Reading a nanobody's grip on an acyl carrier protein

The target is an acyl carrier protein from Actinomycetes, one of the small helical proteins that hold growing acyl chains during fatty acid and polyketide synthesis. The sequence may be one domain of a larger protein.

Target sequence: MATENTEPDKADTGPGTDPPPRPPQSHEEKVIAGIWAELLGVPDPPADVSFFQLGGYSLSLMRVGARLQEHFGLVVPIPDLFENVTVEAQAALVEKLFDQQLTELGE

The binder is a nanobody, a single antibody domain that binds mainly through three loops, CDR1, CDR2 and CDR3. Its residues are numbered straight along the chain shown, not by an antibody scheme.

Starting nanobody: QVKLEESGGGSVQAGGSLRLSCAASGHLYNPLYYGWFRQVPGKEREGVARITVKSGMTWYADSVRDRFTISQDNAKNTVYLQMNSLKLEDTAIYYCTLVMVREDDPFSTYAVWGQGTQVTVSS

Predicted structure:
């Protein structure tokens, strides 16, 4: 439903609304959603809804970073956590950091 | 000072199996993961498998998936690579690594590497 393209450089997905929530699908998304559910007390968090919209705040997001380190063996930079605030975005971040580590060790 | 010692390499016919071991000695501060890498001379080193120390979560390169298995015994600070159904293409020097968080910076890591062990697969 993109009949109202009044803001083409910003609201490409639809005027004034976010896309409908969707469940986590990938392995990384499911692990991350589990971490969020524990820390926020929200069962089955959607993959495309902001951590802060689900009741998260800055301290709890830093605790997510610690849990990512424990599960994935990755150190996640704090700015990246604050720039990637959905389960979907965090899964993409984890995949990127993992690939970077493999490339750097292999070189 | 942490040191890694690989063992278990050697020569085997295609279709055979080998088990590599890598024992870590020294003081392990906040270890994150063990990995196995391999290198054919003249080519870049490539990742083969890794295991996260705390969670036990594993990763495998597509070329070895379902044939190789990484495992760990954290009481002995040792990581293993079981290599089954070996192919000529698996011939390489195999290196283990351990990546740890730095004591003086919790957002930095460092890696320790073994000296490597040769695996040679023949027809």
């Amino acid at each position: 439903m993109a009949t109202e393209n009044t803001e083409p450089d910003k609201a490409d997905t639809g005027p004034g609304t976010d896309p409908p929530p969707r469940p986590p699908q990938s392995h990384e998304e499911k692990v991350i959603a589990g971490i969020w559910a524990e820390l926020l007390g929200v069962p089955d968090p959607p993959a495309d809804v902001s951590f802060f919209q689900l009741g998260g705040y800055s301290l709890s997001l830093m605790r997510v970073g610690a849990r990512l380190q424990e599960h994935f063996g990755l150190v996640v930079p704090i700015p990246d956590l604050f720039e990637n605030v959905t389960v979907e975005a965090q899964a993409a971040l984890v995949e990127k950091l993992f690939d970077q580590q493999l490339t750097e060790l292999g070189e | 000072q942490v040191k890694l010692e690989e063992s278990g390499g050697g020569s085997v016919q295609a279709g055979g199996s080998l088990r590599l071991s890598c024992a870590a000695s020294g003081h392990l501060y906040n270890p994150l993961y063990y990995g196995w890498f391999r290198q054919v001379p003249g080519k870049e080193r490539e990742g083969v498998a890794r295991i996260t120390v705390k969670s036990g979560m594993t990763w495998y390169a597509d070329s070895v998936r379902d044939r190789f298995t990484i495992s760990q015994d954290n009481a002995k600070n040792t990581v293993y690579l079981q290599m089954n159904s070996l192919k000529l293409e698996d011939t390489a020097i195999y290196y283990c690594t351990l990546v740890m968080v730095r004591e003086d910076d919790p957002f930095s890591t460092y890696a320790v590497w073994g000296q490597g062990t040769q695996v040679t697969v023949s027809s």

Everything said here about structure and binding was calculated, not measured, and a "score" is a prediction of binding. In the starting model, CDR2 lay along target residues 70 to 72. There R50 hydrogen-bonded to the backbone of F72, K54 formed a salt bridge with E70, S55 hydrogen-bonded to the backbone of H71, and T52 and M57 packed on F72. W59 sat on F98 and L102. From CDR1, Y33 hydrogen-bonded to Q101 and packed on L105, while L32 covered Q69 and G73. F107 in CDR3 met V75 and I78, and framework residues F37, R45 and W113 closed over L105 and G106. Each design below changed the best design so far.

Design 1 carried P106Y, in CDR3. It scored about level with the starting design, which stayed the best. The proline had only grazed the target's V75, and the tyrosine did the same. A larger aromatic ring that finds no new partner would be expected to change little.

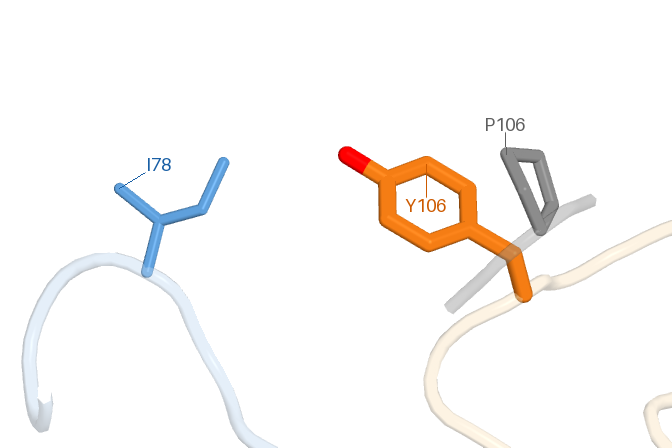
P106Y beside target residue I78, with the old side chain in gray, the new one in orange and the target in blue. Dashes in these pictures mark polar contacts in a single prediction; the discussion ignores those that don't recur across predictions.

Design 2 carried T52L, in CDR2. It scored far below the best design so far and was dropped. T52 had packed on the target's F72, but with leucine the model gave no reliable placement, so there are no new contacts to compare. Leucine is bulkier than threonine and lacks its hydroxyl; the extra size may have been hard to fit here.

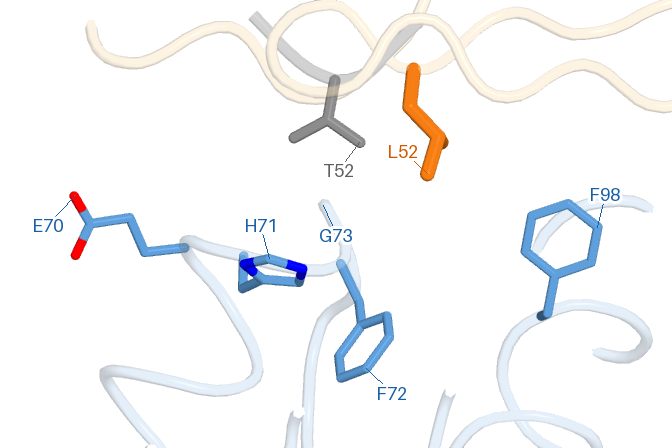
T52L near target residues E70, H71, F72, G73 and F98.

Design 3 carried V101P, in CDR3. Its score fell far below the best design so far, which was kept. V101 made only slight contact with the target's Q69, so lost contact is a weak explanation. Proline restricts the backbone, and it may have disturbed the loop's shape. The model could not settle on a pose for the new design.

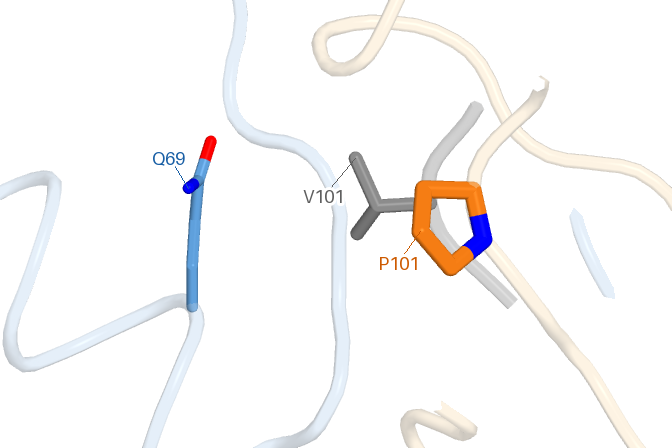
V101P near target residue Q69.

Design 4 carried R50W, in CDR2, and scored far below the best design so far, so arginine stayed. R50 had hydrogen-bonded to the backbone of the target's F72 and packed on F98. Tryptophan is large enough to pack, but it has no positive charge and much less capacity for hydrogen bonding, which probably hurt. No trustworthy pose came out of the prediction.

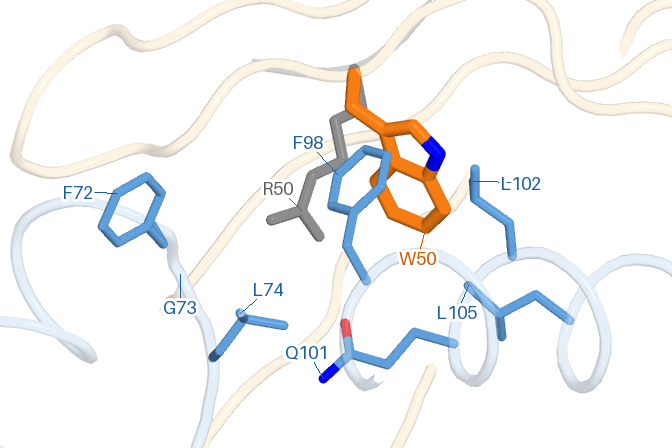
R50W, laid onto the earlier design's pose, near target residues F72, G73, L74, F98, Q101, L102 and L105.

Design 5 carried L32W, in CDR1. This one also landed far below the best design so far, which went forward unchanged. L32 had packed on the target's Q69 and G73. Tryptophan is also hydrophobic but much larger, so bulk is the likelier problem, though the model's uncertainty about the new pose leaves that unconfirmed.

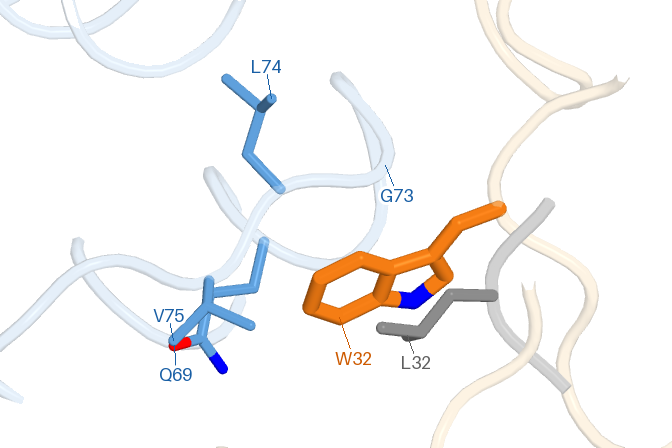
L32W near target residues Q69, G73, L74 and V75.

Design 6 carried S55D, in CDR2. It scored below the best design so far, a plain loss rather than a large one, and serine was kept. S55 had hydrogen-bonded to the backbone of the target's H71 and packed on that residue. The aspartate still packed there, but its hydrogen bond went to the histidine's side chain instead. Swapping the backbone bond for this one, and adding a negative charge, seems to have been a poor trade.

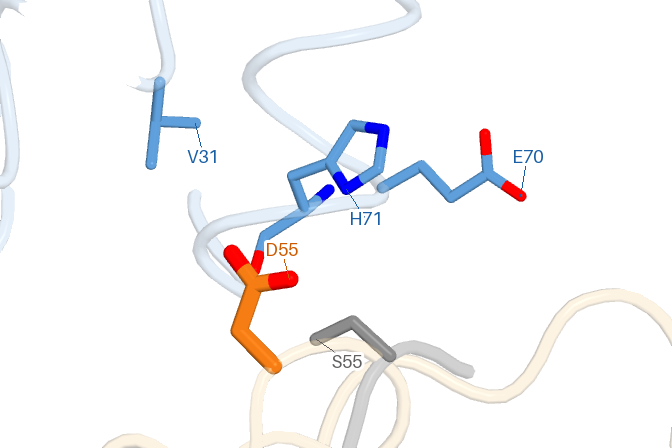
S55D near target residues V31, E70 and H71.

Design 7 carried R50D, a second mutation at the CDR2 arginine. The score was far below that of the best design so far, and R50 remained. Aspartate is shorter and carries the opposite charge, so it probably could not replace the arginine's hydrogen bond to the F72 backbone or its packing on F98. Again, the binder could not be placed with confidence.

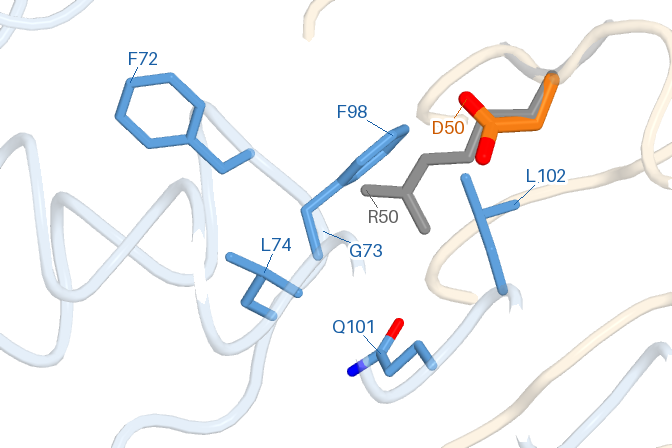
R50D, laid onto the earlier design's pose, near target residues F72, G73, L74, F98, Q101 and L102.

Design 8 carried M57G, in CDR2. It scored far below the best design so far and was not carried forward. M57 had packed on the target's F72, and glycine has no side chain with which to do so. Losing that hydrophobic surface is a likely cause, although the new pose was too uncertain to show what replaced it.

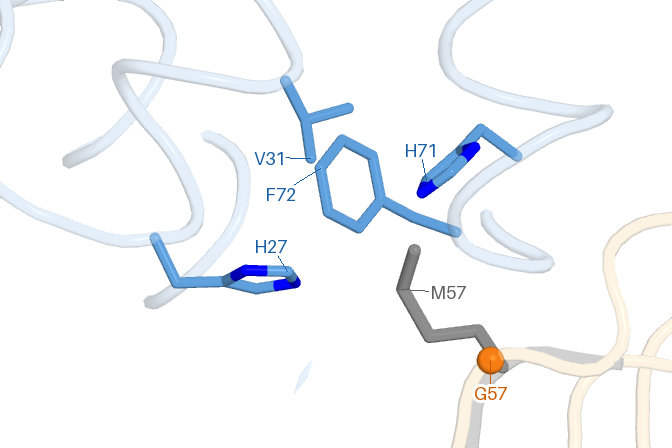
M57G near target residues H27, V31, H71 and F72.

Design 9 carried N30Q, in CDR1. It scored above the best design so far and took its place. Asparagine had brushed against the target's Q69, and glutamine, one carbon longer with the same amide group, did likewise. The listed contacts do not explain the gain.

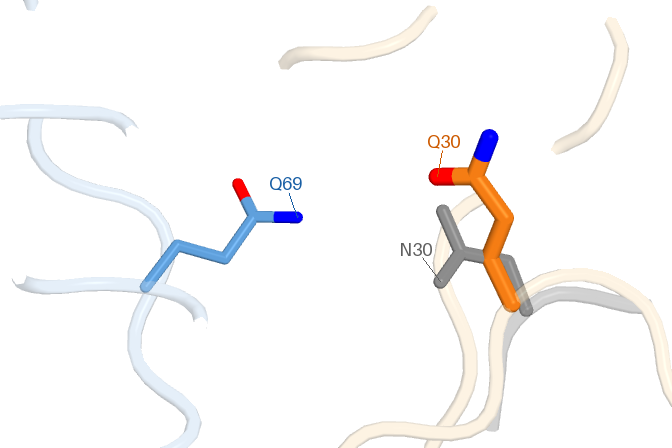
N30Q near target residue Q69.

Design 10 carried T109V, in CDR3, on top of N30Q. It scored far below the best design so far, so T109 stayed. The threonine had packed on the target's V75, while the valine only skimmed it. Elsewhere, the binder's F37 gained packing on L102. Valine is close to threonine in size but has no hydroxyl, and the weaker contact with V75 seems too small a change to account for so large a drop.

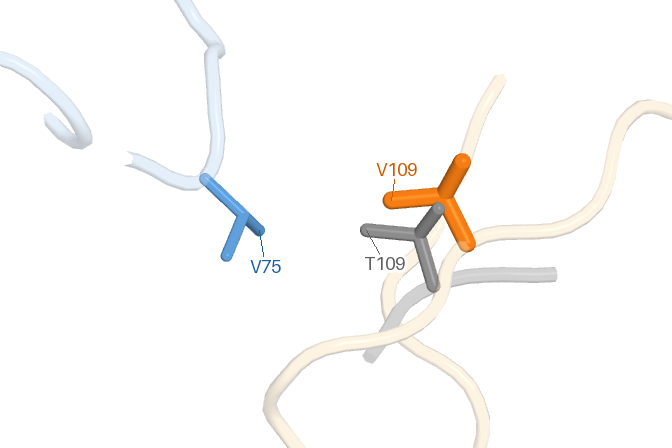
T109V near target residue V75.

Design 11 carried R50H + V99I, one mutation in CDR2 and one in CDR3. Together they scored far below the best design so far, and neither was kept. R50 now hydrogen-bonded to the backbone of both F72 and G73 and packed on F98, while V99 just touched L105. Histidine is shorter than arginine and less reliably charged, which may have mattered, but the pair cannot be separated. The predicted pose was not dependable.

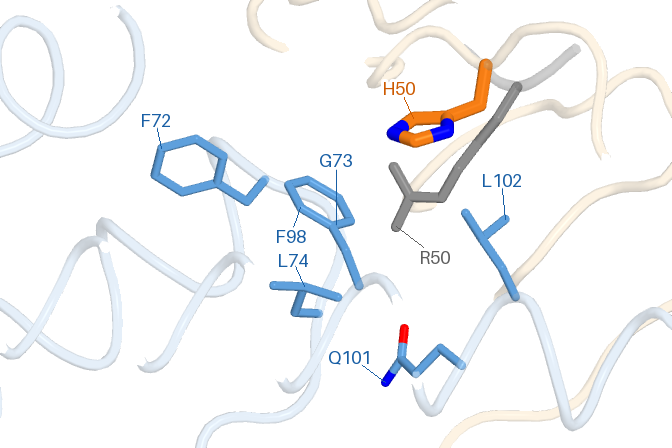
R50H, from the design that also carried V99I, near target residues F72, G73, L74, F98, Q101 and L102.

Design 12 carried Y33Q + P106A, one mutation in CDR1 and one in CDR3. The pair scored far below the best design so far and was set aside. Y33 had hydrogen-bonded to the target's Q101 and packed on Q101 and L105, whereas P106 merely grazed V75. Y33 had more contact to lose, but this design alone could not assign the blame, and its pose was unclear.

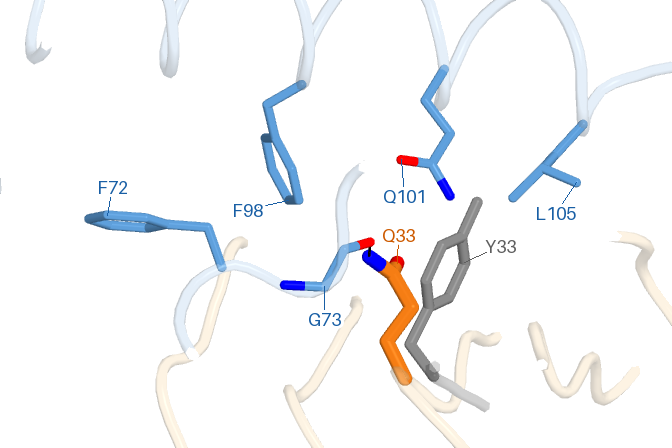
Y33Q, from the design that also carried P106A, near target residues F72, G73, F98, Q101 and L105.

Design 13 carried Y33Q alone. It too scored far below the best design so far, which still stood. This mutation was therefore enough by itself to cause a large predicted loss. Glutamine can form hydrogen bonds but has no aromatic ring, so lost packing on Q101 and L105 is a reasonable inference, though once more the model offered no firm pose.

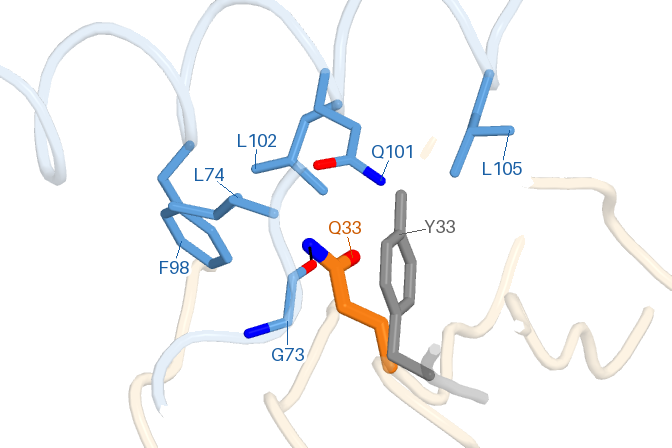
Y33Q on its own near target residues G73, L74, F98, Q101, L102 and L105.

Design 14 carried A111G, in CDR3. It scored below the best design so far, by a plain margin, and alanine was retained. Both residues made only marginal contact with the target's L105, so the contacts do not explain the result. Glycine makes a backbone more flexible, and a looser loop is one possible cause.

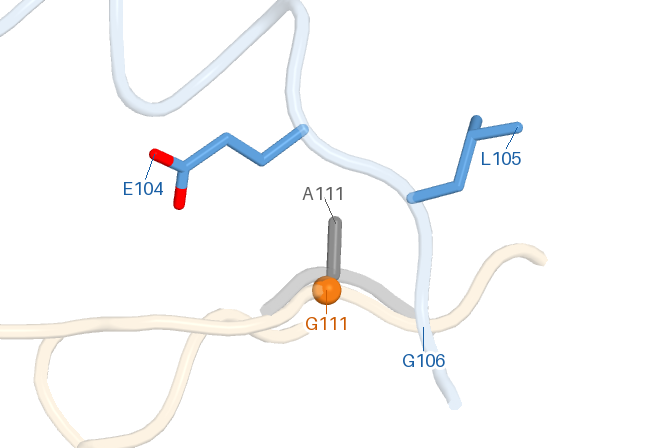
A111G near target residues E104, L105 and G106, with the old binder laid onto the new pose.

Design 15 carried T52V, in CDR2. It scored above the best design so far and replaced it, joining N30Q. Threonine had packed on the target's F72 and hydrogen-bonded to its backbone. Valine gave up that bond but packed on both F72 and G73, and the binder's F37 gained contact with L102. A similar-sized but less polar side chain probably suited this spot.

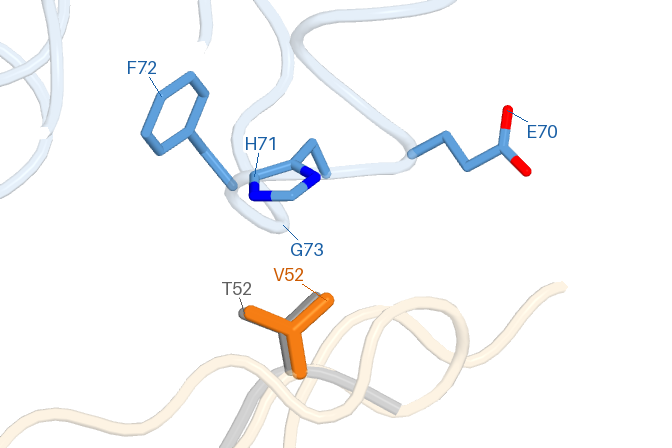
T52V near target residues E70, H71, F72 and G73.

Design 16 carried Y29P + M57E, in CDR1 and CDR2. Together they scored above the best design so far and were both kept. Residue 29 had no steady contact with the target before or after. M57 had packed on F72; E57 instead packed on and hydrogen-bonded to H27 and H71. An acidic side chain suits two histidines, so E57 may have helped, but the share due to Y29P is unknown. V99 also gained packing on L105.

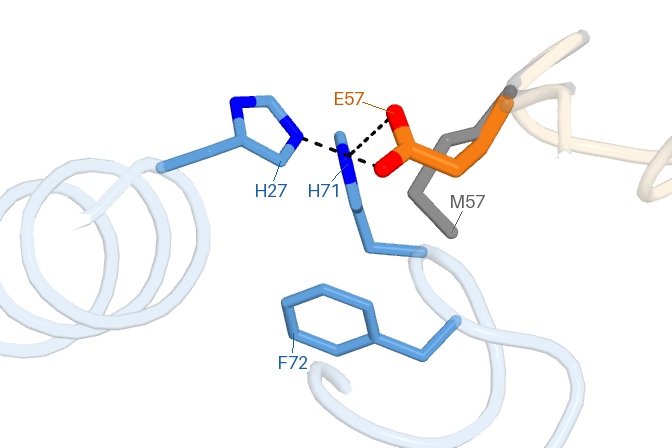
M57E, from the design that also carried Y29P, near target residues H27, H71 and F72.

The last design was the best overall. It combined N30Q, T52V, Y29P and M57E, and it scored far above the starting nanobody, with a confidently predicted interface.

Final nanobody: QVKLEESGGGSVQAGGSLRLSCAASGHLPQPLYYGWFRQVPGKEREGVARIVVKSGETWYADSVRDRFTISQDNAKNTVYLQMNSLKLEDTAIYYCTLVMVREDDPFSTYAVWGQGTQVTVSS

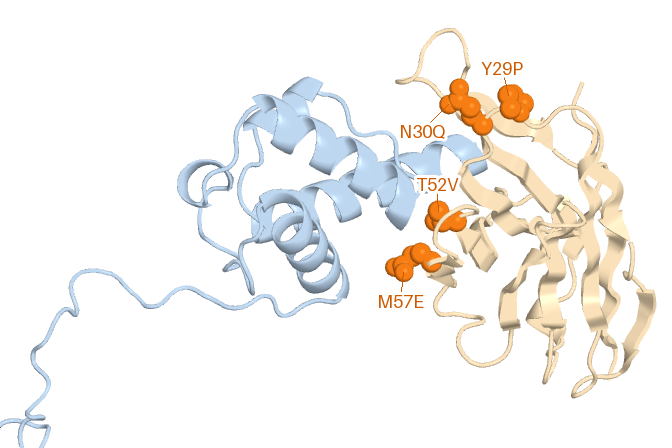
The whole final complex, with the target in pale blue, the binder in pale orange and the side chains that differ from the start as orange spheres.

What this target wants from a binder

The predictions favor a CDR2 that follows target residues 70 to 73 closely. Position 50 wants a long, positively charged side chain that can hydrogen-bond to the F72 and G73 backbone: tryptophan and aspartate each failed to score well there, and histidine did no better alongside V99I. Position 52 favors compact, branched valine over threonine, while leucine scored poorly. Position 55 favors small, polar serine over aspartate. Position 57 needs a side chain that can make contact. Methionine served, glycine did not, and glutamate looks promising beside H27 and H71, with the caution that it was tested only with Y29P.

In CDR1, position 33 favors an aromatic residue that can also hydrogen-bond to Q101, and position 32 favors leucine over bulky tryptophan. Glutamine at position 30 helped for reasons the contacts do not show. In CDR3, the predictions advise against proline at 101, valine at 109 and glycine at 111, even though contacts there were modest. Position 106 tolerated tyrosine.

K54 on E70, W59 on F98 and L102, F107 on V75 and I78, and the framework contacts around L105 and G106 persisted into the final model. They were never mutated, so their importance is inferred from contact alone. Keeping them is the cautious choice.